The target is the transcription antitermination protein RfaH from Paraferrimonas: MIGEYTMNWYLVYAKPRGEQRAQANLEAQGLEVYLPQIERDKMLRGKKQKVEEALFPGYLFVRFDPSQFAVARVKNTRGVAGMVQFGAHMPVVPSAVVLSIMQQLDDLNEIPEVTNDFTAGDKVIVTEGPFAHLNAVFQESSGENRCFILLEMMGKQQRLEVEQAKLAKQGD

The starting design is an 80-residue minibinder: PITIADIFLDGKNEKARIFLEFLKEKNPEAYRQFKEIVEKLKDDDSYELYEELFDLLIEHGEYNFLIQFMMISDEVLRNQ

Folding the sequences together gives this model.
Amino acid sequence: MIGEYTMNWYLVYAKPRGEQRAQANLEAQGLEVYLPQIERDKMLRGKKQKVEEALFPGYLFVRFDPSQFAVARVKNTRGVAGMVQFGAHMPVVPSAVVLSIMQQLDDLNEIPEVTNDFTAGDKVIVTEGPFAHLNAVFQESSGENRCFILLEMMGKQQRLEVEQAKLAKQGD
Amino acid sequence: PITIADIFLDGKNEKARIFLEFLKEKNPEAYRQFKEIVEKLKDDDSYELYEELFDLLIEHGEYNFLIQFMMISDEVLRNQ
Repeated sequence: MIGEYTMNWYLVYAKPRGEQRAQANLEAQGLEVYLPQIERDKMLRGKKQKVEEALFPGYLFVRFDPSQFAVARVKNTRGVAGMVQFGAHMPVVPSAVVLSIMQQLDDLNEIPEVTNDFTAGDKVIVTEGPFAHLNAVFQESSGENRCFILLEMMGKQQRLEVEQAKLAKQGD
Repeated sequence: PITIADIFLDGKNEKARIFLEFLKEKNPEAYRQFKEIVEKLKDDDSYELYEELFDLLIEHGEYNFLIQFMMISDEVLRNQ
């Protein structure tokens, strides 16, 4: 209880397709881990299937106190490729950021489909979540209350599945 | 050729350019301060300078600015 401000969230990079393995192995060592995931509909062999995918592919959040649990042990955990560092500094992710992600994903999973105000090519803004206030382009509905958007980046696109209720049309 | 300043200030990383455009659109003063701090990081890798940068990104409240900054930086630094 008293040591809560010394327990910080850090960003960890997992090995390819190793996010859930990293989570399980870090949790087995007693660490609090958050791997934000979203459900997506995918066509596999002609059948629509629900698949869980990481919100931040390759990344997960780990809460620990580096003075009481060695950073090297986190880095050497099966499934972990490394930790996000800038030189010698490991940036802390504020708990409010992690909690906001948790809350918005819970809201996303409980909202019924609203399917009717967006057309492919519409300029939209994400209104909540870790991508809030970013400009994007609506691509298509993913069927229920979810849709795909593209973050338009100079010659590159970052495709994201989001809840339609978390989008607003830009005034253009 | 692997500094935070190289990633965000030399204009070659598309995600970093778009990040800067969103930051500038949201808050032009935060954008100016971001560039100043990142420029200082070329010569001063101090803990205090990173804390100032992170506080700036959090203060302008879009939790995504901090996470986007971390992911853009990590992708480049990891893959060089």

The site is largely hydrophobic. Binder helix 5 lies across target strand residues Leu11, Tyr13, Tyr59 and Phe61, loop residue Phe56 and helix residue Val97. Binder helix 4 meets a target loop carrying Phe86, His89 and Pro91.

Every structure and outcome here comes from prediction, with no binding measured. Each round alters the running best, and its substitutions are carried forward only if predicted binding improves.

Round 1. Binder Asp74, in helix 5, hydrogen-bonds to target Tyr59 and rests against Val84. Is Asp74Ala likely to make the binder stickier?

Result: No, likely less sticky. Alanine still touches target Tyr59 but cannot hydrogen-bond to it and no longer reaches Val84, which probably explains the loss.

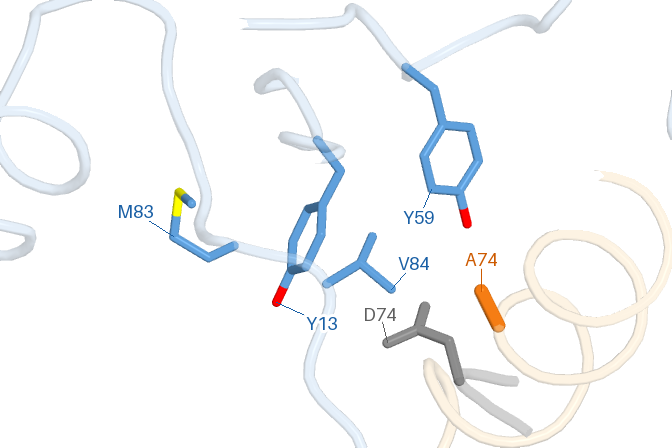
Asp74Ala near target Tyr13, Tyr59 and Val84, with the old side chain gray, the new one orange and target residues blue. Each close-up shows one of several predicted models, with close polar atoms joined by dashes; some don't hold up in repeat predictions, and the text doesn't count them.

Round 2. Binder Ser46, in a loop, grazes target His89. Does Ser46Asn reduce predicted affinity?

Result: No, affinity seems steady. Asparagine makes no lasting target contact, and serine apparently had little to lose.

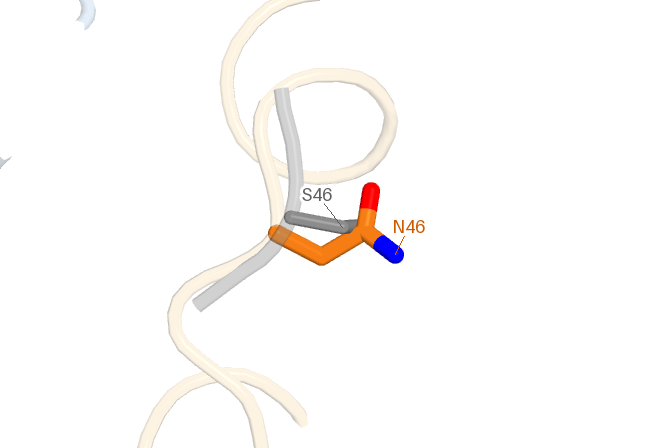
Ser46Asn, with the old binder overlaid on the new pose and no target residue close enough to draw.

Round 3. Binder Asp45, in the same loop, has a backbone hydrogen bond with target His89. What is the net effect of Asp45Met?

Result: No net effect is predicted. Methionine has no stable contact, while binder Lys26 picks up target Met154. The hydrogen bond may be dispensable, or its loss offset.

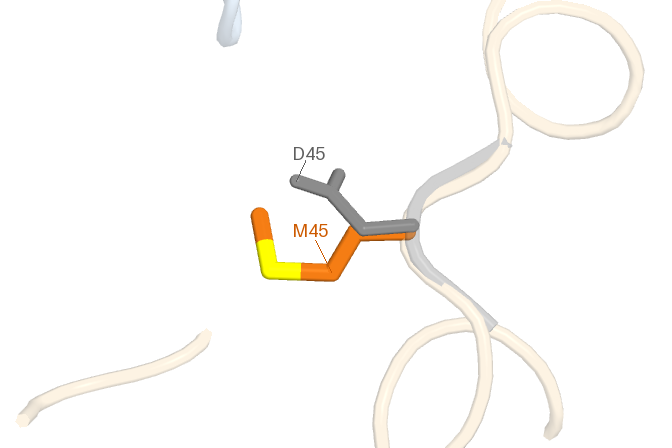
Asp45Met, with the old binder overlaid on the new pose and no target residue within drawing range.

Round 4. In binder helix 5, Tyr63 touches target Val97 and Ser100, Asn64 brushes Ala132 and Leu134, and Ile67 sits against Phe56, Phe61 and Val97. Is binding lower or higher after Tyr63Phe, Asn64Glu and Ile67Phe?

Result: Predicted to be lower. Binder Phe63 meets target Val97, Ile101 and Gln104, Glu64 skims Leu134, and Phe67 adds Val93 and Ile101. Yet binder Met70 loses target Val84, and binder Ile4 loses Phe86. The ring at 67 may be too bulky, though it is not tested alone.

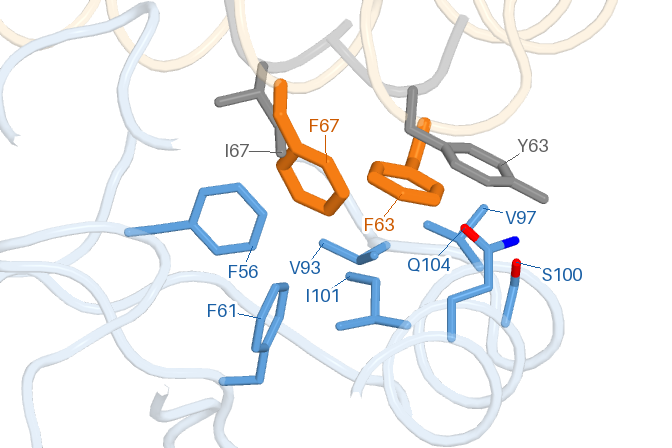
Ile67Phe and Tyr63Phe among target Phe56, Phe61, Val97 and Ile101.

Round 5. Binder Lys26, in helix 2, grazes target His133. In helix 5, Leu66 brushes target Val92 and Pro94, while Met70 nestles among Leu11, Val84, Phe86, Pro91 and Val93. Are Lys26Asn, Leu66Asn and Met70Lys likely to make the binder stickier?

Result: No, likely far less sticky. No reliable bound arrangement emerges. Putting a charge into Met70's greasy pocket is a plausible cause, but the other substitutions may contribute.

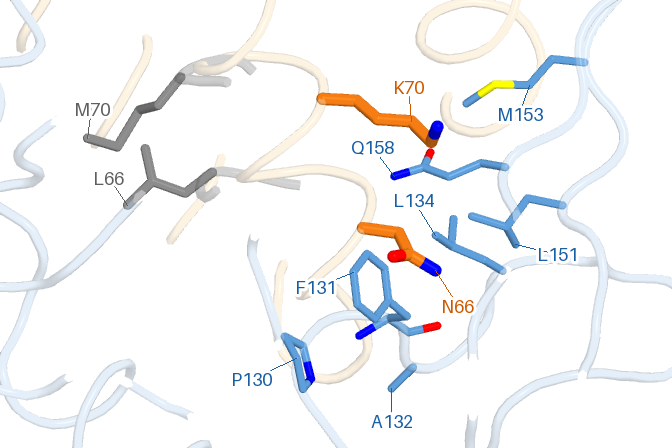
Met70Lys and Leu66Asn, with the variant overlaid on the earlier pose, near target Phe131, Leu134 and Met153.

Round 6. Binder Ile67 lies against target Phe56, Phe61 and Val97. Does Ile67Lys reduce predicted affinity?

Result: Yes, affinity seems to decrease. Lysine keeps target Phe56 and hydrogen-bonds to the backbone of Leu55 and Ala132, but leaves Phe61 and Val97 as the binder shifts. The new bonds apparently cannot replace a compact hydrophobic fit.

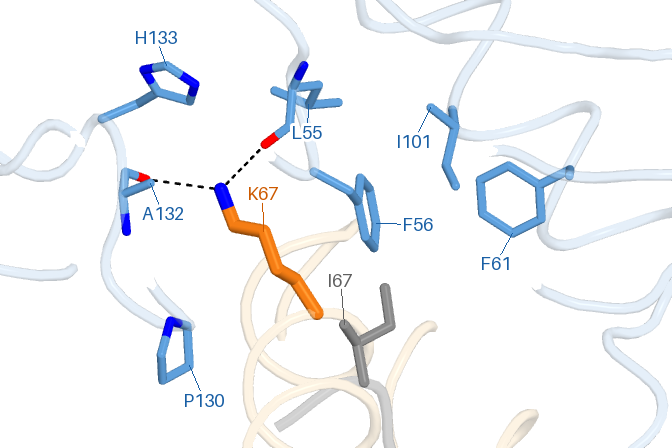
Ile67Lys with target Leu55, Phe56, Phe61 and Ala132.

Round 7. Binder Lys15, in helix 2, has no regular partner. Tyr47, in helix 4, touches target His89 and shares a backbone hydrogen bond with it, and Arg78, in helix 5, leans on target Tyr13. What is the net effect of Lys15Tyr, Tyr47Gln and Arg78Ile?

Result: A large net loss in predicted binding. Binder Tyr15 gains target Pro130, Phe131 and Leu160, and Ile78 keeps Tyr13, but Gln47 hardly reaches His89. The binder moves, and its Met70 and Asp74 lose contacts, perhaps outweighing the gains.

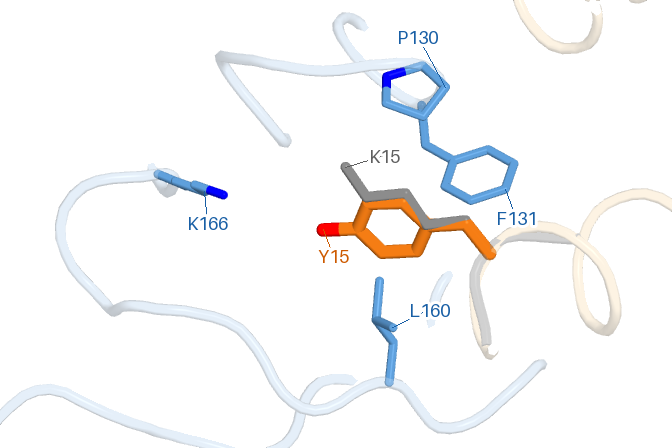
Lys15Tyr near target Pro130, Phe131 and Leu160, with the old binder overlaid on the new pose.

Round 8. Binder Glu14, in helix 2, has no steady contact, while Tyr47 and Asp74 hold target His89 and Tyr59 respectively. Is binding lower or higher after Glu14Ile, Tyr47Gln and Asp74Met?

Result: Predicted to be much lower. In a shifted pose, binder Ile14 and Gln47 only graze target Leu160 and His89. Binder Met74 touches target Tyr59, Val84 and Phe86 without a hydrogen bond. Losing the bonds at both 47 and 74 may be the cost.

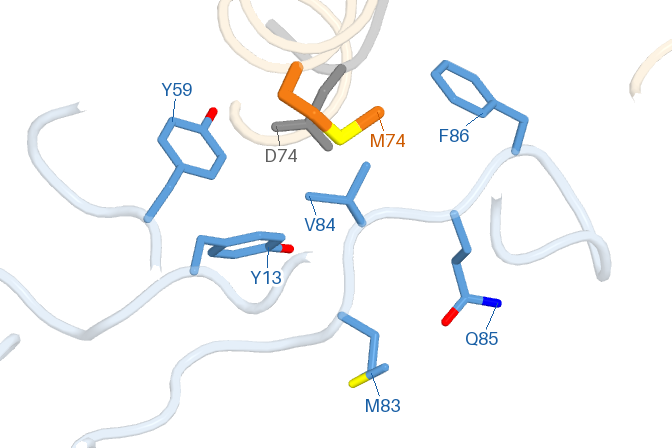
Asp74Met beside target Tyr59, Val84 and Phe86.

Round 9. Binder Glu14 and Arg17, in helix 2, have no steady partners, and Arg78 touches target Tyr13. Are Glu14Phe, Arg17Phe and Arg78Asp likely to make the binder stickier?

Result: No, likely less sticky. Binder Phe14 reaches target Phe131 and Leu160, Phe17 finds nothing, and Asp78 hydrogen-bonds to Tyr13. The pose changes, separating binder Tyr50 from target His89 and binder Met70 from Val84, so the new contacts may come at the expense of established ones.

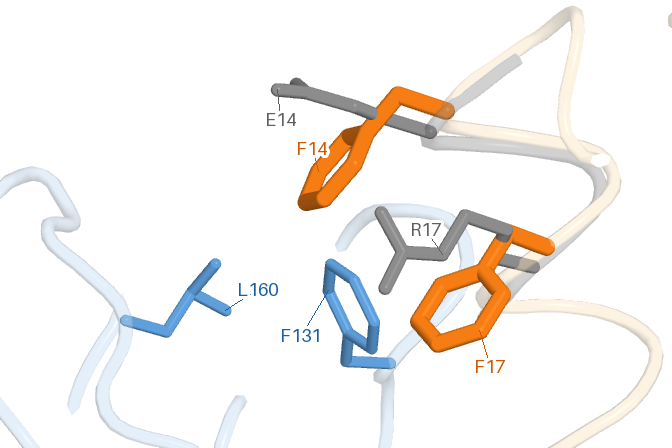
Glu14Phe and Arg17Phe with target Phe131 and Leu160, the old binder overlaid on the new pose.

Round 10. Binder Ser46 skims target His89, Glu75 in helix 5 skims Tyr59, and Arg78 rests on Tyr13. Do Ser46His, Glu75Trp and Arg78Ala reduce predicted affinity?

Result: Yes, affinity seems to decrease sharply. None of the new side chains holds the target, and the binder shifts. Alanine's failure to reach target Tyr13 is one possible reason.

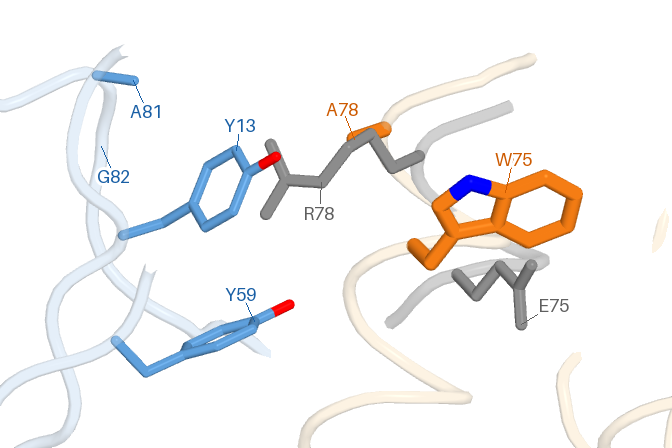
Arg78Ala and Glu75Trp near target Tyr13 and Tyr59.

Round 11. Binder Ser73, in helix 5, lies against target Phe86. What is the net effect of Ser73Ile?

Result: A net gain in predicted binding, making this the running best. The partner is still target Phe86, but a branched hydrocarbon probably covers the aromatic ring better than a small polar serine does.

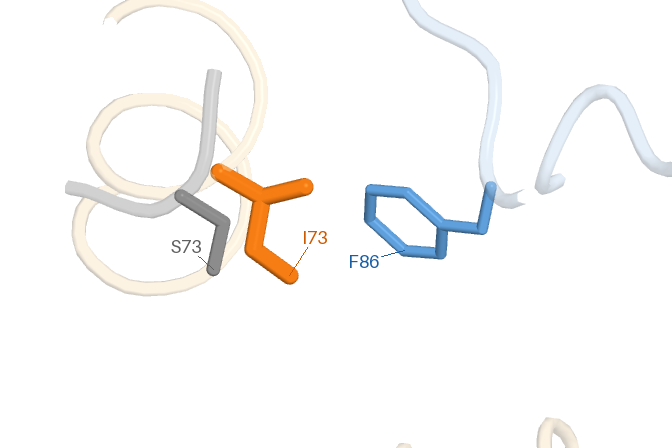
Ser73Ile against target Phe86.

Round 12. Binder Phe19 and Leu23, in helix 2, make no steady target contact, while Met70 fills its hydrophobic pocket. Is binding lower or higher after Phe19Val, Leu23Ala and Met70Gln?

Result: Predicted to be much lower. Binder Gln70 keeps target Leu11, Phe86 and Pro91 but loses Val84 and Val93. As with lysine, a polar group probably suits this pocket poorly. Val19 and Ala23 stay off the target, though their smaller size could loosen the binder's own fold.

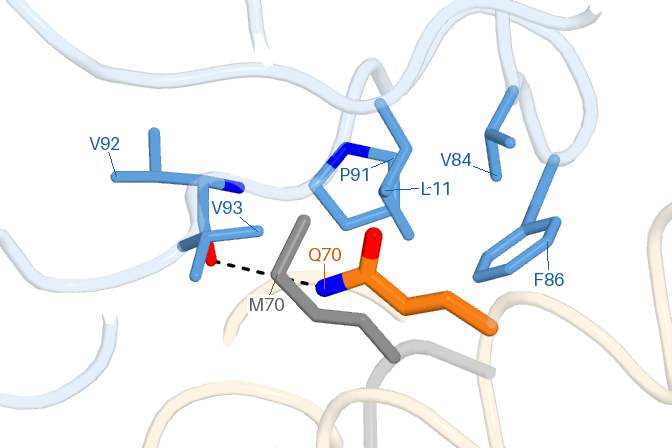
Met70Gln among target Leu11, Val84, Phe86, Pro91 and Val93.

Round 13. Binder Glu25, in helix 2, brushes target Gln158, Tyr47 touches His89, and Asp74 hydrogen-bonds to Tyr59. Are Glu25Asp, Tyr47Leu and Asp74Gln likely to make the binder stickier?

Result: No, likely far less sticky. Binder Asp25 loses touch, while Leu47 keeps target His89. Binder Gln74 still meets target Tyr59 and Val84, but neither it nor binder Arg78 now hydrogen-bonds to Tyr59. Glutamine may be too long for that arrangement.

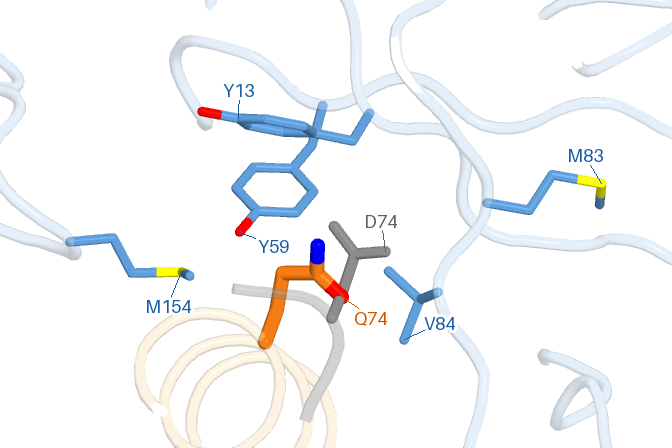
Asp74Gln near target Tyr13, Tyr59 and Val84.

Round 14. Binder Lys26 grazes target Lys156. In helix 5, Ile67 touches target Phe56, Phe61 and Val97, and Gln68 just reaches Pro130. Do Lys26Glu, Ile67Val and Gln68Arg reduce predicted affinity?

Result: No, affinity seems to increase, and all three join Ser73Ile in the running best. Binder Glu26 meets target Met154, and Val67 keeps Phe56 and Phe61. Binder Arg68 lies along target Phe56, Pro130 and Leu134, hydrogen-bonding to the backbone of Pro130 and Ala132. Binder helix 2 also gains target Phe131, Gln158 and Leu160. Arginine's long stem and hydrogen-bond donors seem well suited here, but the credit belongs to the set.

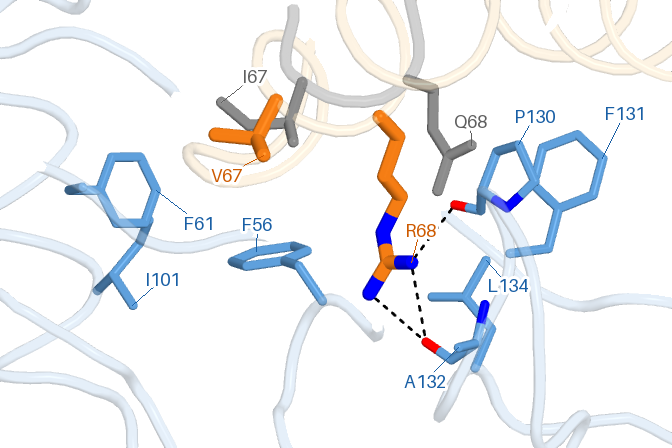
Ile67Val and Gln68Arg with target Phe56, Phe61, Pro130, Ala132 and Leu134.

Round 15. Binder Asn64 now touches target Phe56. What is the net effect of Asn64Ile?

Result: A net loss in predicted binding. Isoleucine adds target Leu134, but binder Glu14, Lys15 and Ile18 lose target Leu160, Phe131 and Gln158. The local gain may disturb how helix 2 sits.

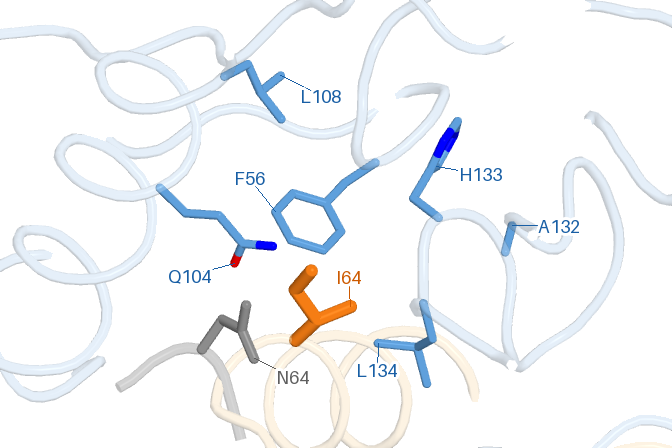
Asn64Ile near target Phe56 and Leu134.

Round 16. Binder Glu62, in a loop, hydrogen-bonds to the backbone of target Met154. Phe65, in helix 5, touches target Met153 and Met154, and Asp74 bonds to Tyr59. Is binding lower or higher after Glu62Leu, Phe65Leu and Asp74Asn?

Result: Neither; it is predicted to be essentially the same. Both leucines let go of the target, while binder Asn74 preserves the bond to target Tyr59 and adds Tyr13. Gains at target Phe86 and His89 may balance the losses. None of these substitutions is kept.

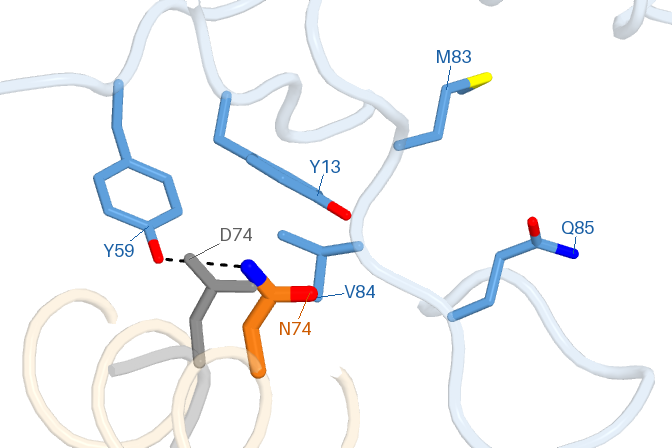
Asp74Asn with target Tyr13, Tyr59 and Val84.

Round 17. Binder Phe22, in helix 2, lies across target Leu151 to Met153 and Lys156 to Gln158. Phe54, in helix 4, touches target Phe86 and Pro91, and Tyr63 touches Ser100. Are Phe22Tyr, Phe54Trp and Tyr63Val likely to make the binder stickier?

Result: No, likely less sticky. Binder Trp54 adds a hydrogen bond to the backbone of target Val92, and Val63 adds Ile101. Binder Tyr22 trades target Glu152, Lys156 and Gln157 for Phe131 and Leu160, while binder Glu14, Lys15 and Ile18 lose contacts. Again, a disturbed helix 2 may be responsible.

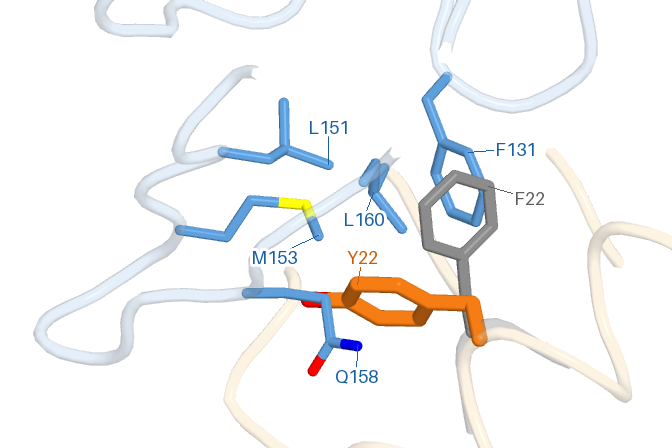
Phe22Tyr near target Phe131, Leu151, Met153 and Leu160, with the old binder overlaid on the new pose.

The best design overall comes from round 14 and carries Lys26Glu, Ile67Val, Gln68Arg and Ser73Ile. It is predicted to bind better than the start, with a confidently modelled interface.

Its sequence is: PITIADIFLDGKNEKARIFLEFLKEENPEAYRQFKEIVEKLKDDDSYELYEELFDLLIEHGEYNFLVRFMMIIDEVLRNQ

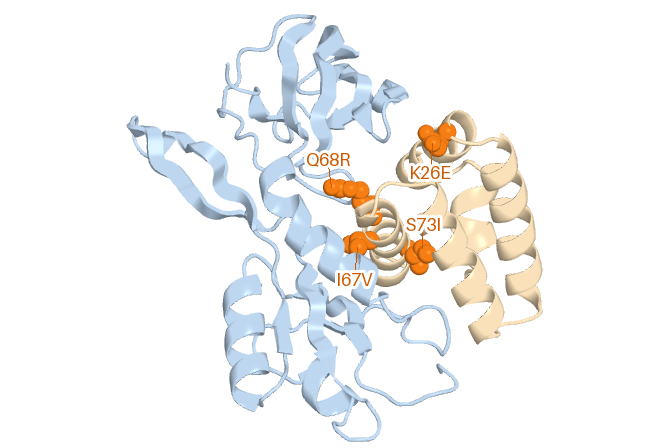
The final complex, with the target pale blue, the binder pale orange and side chains that differ from the start as orange spheres.

For this target, the predictions favor an interface built on binder helix 5. It does best with methionine at 70 in the pocket of target Leu11, Phe86, Pro91 and Val93, isoleucine at 73 against Phe86, and a compact hydrophobic residue at 67 against Phe56 and Phe61. Around these, the predictions favor a short hydrogen-bonding aspartate, or possibly asparagine, at binder 74 for target Tyr59. Arginine appears to suit both 78, beside target Tyr13, and 68, by the Pro130 loop, although neither was changed alone. Binder Tyr50 and Phe54 supply aromatic cover for target Phe86, while helix 2, including Ile18 and Phe22, lies against the strands around target Gln158.

The predictions argue against polar or charged residues at binder 70, lysine and perhaps a bulky ring at 67, and anything at 74 that gives up the hydrogen bond. They also caution against adding hydrophobic bulk at the edges, where new contacts often coincide with lost ones elsewhere.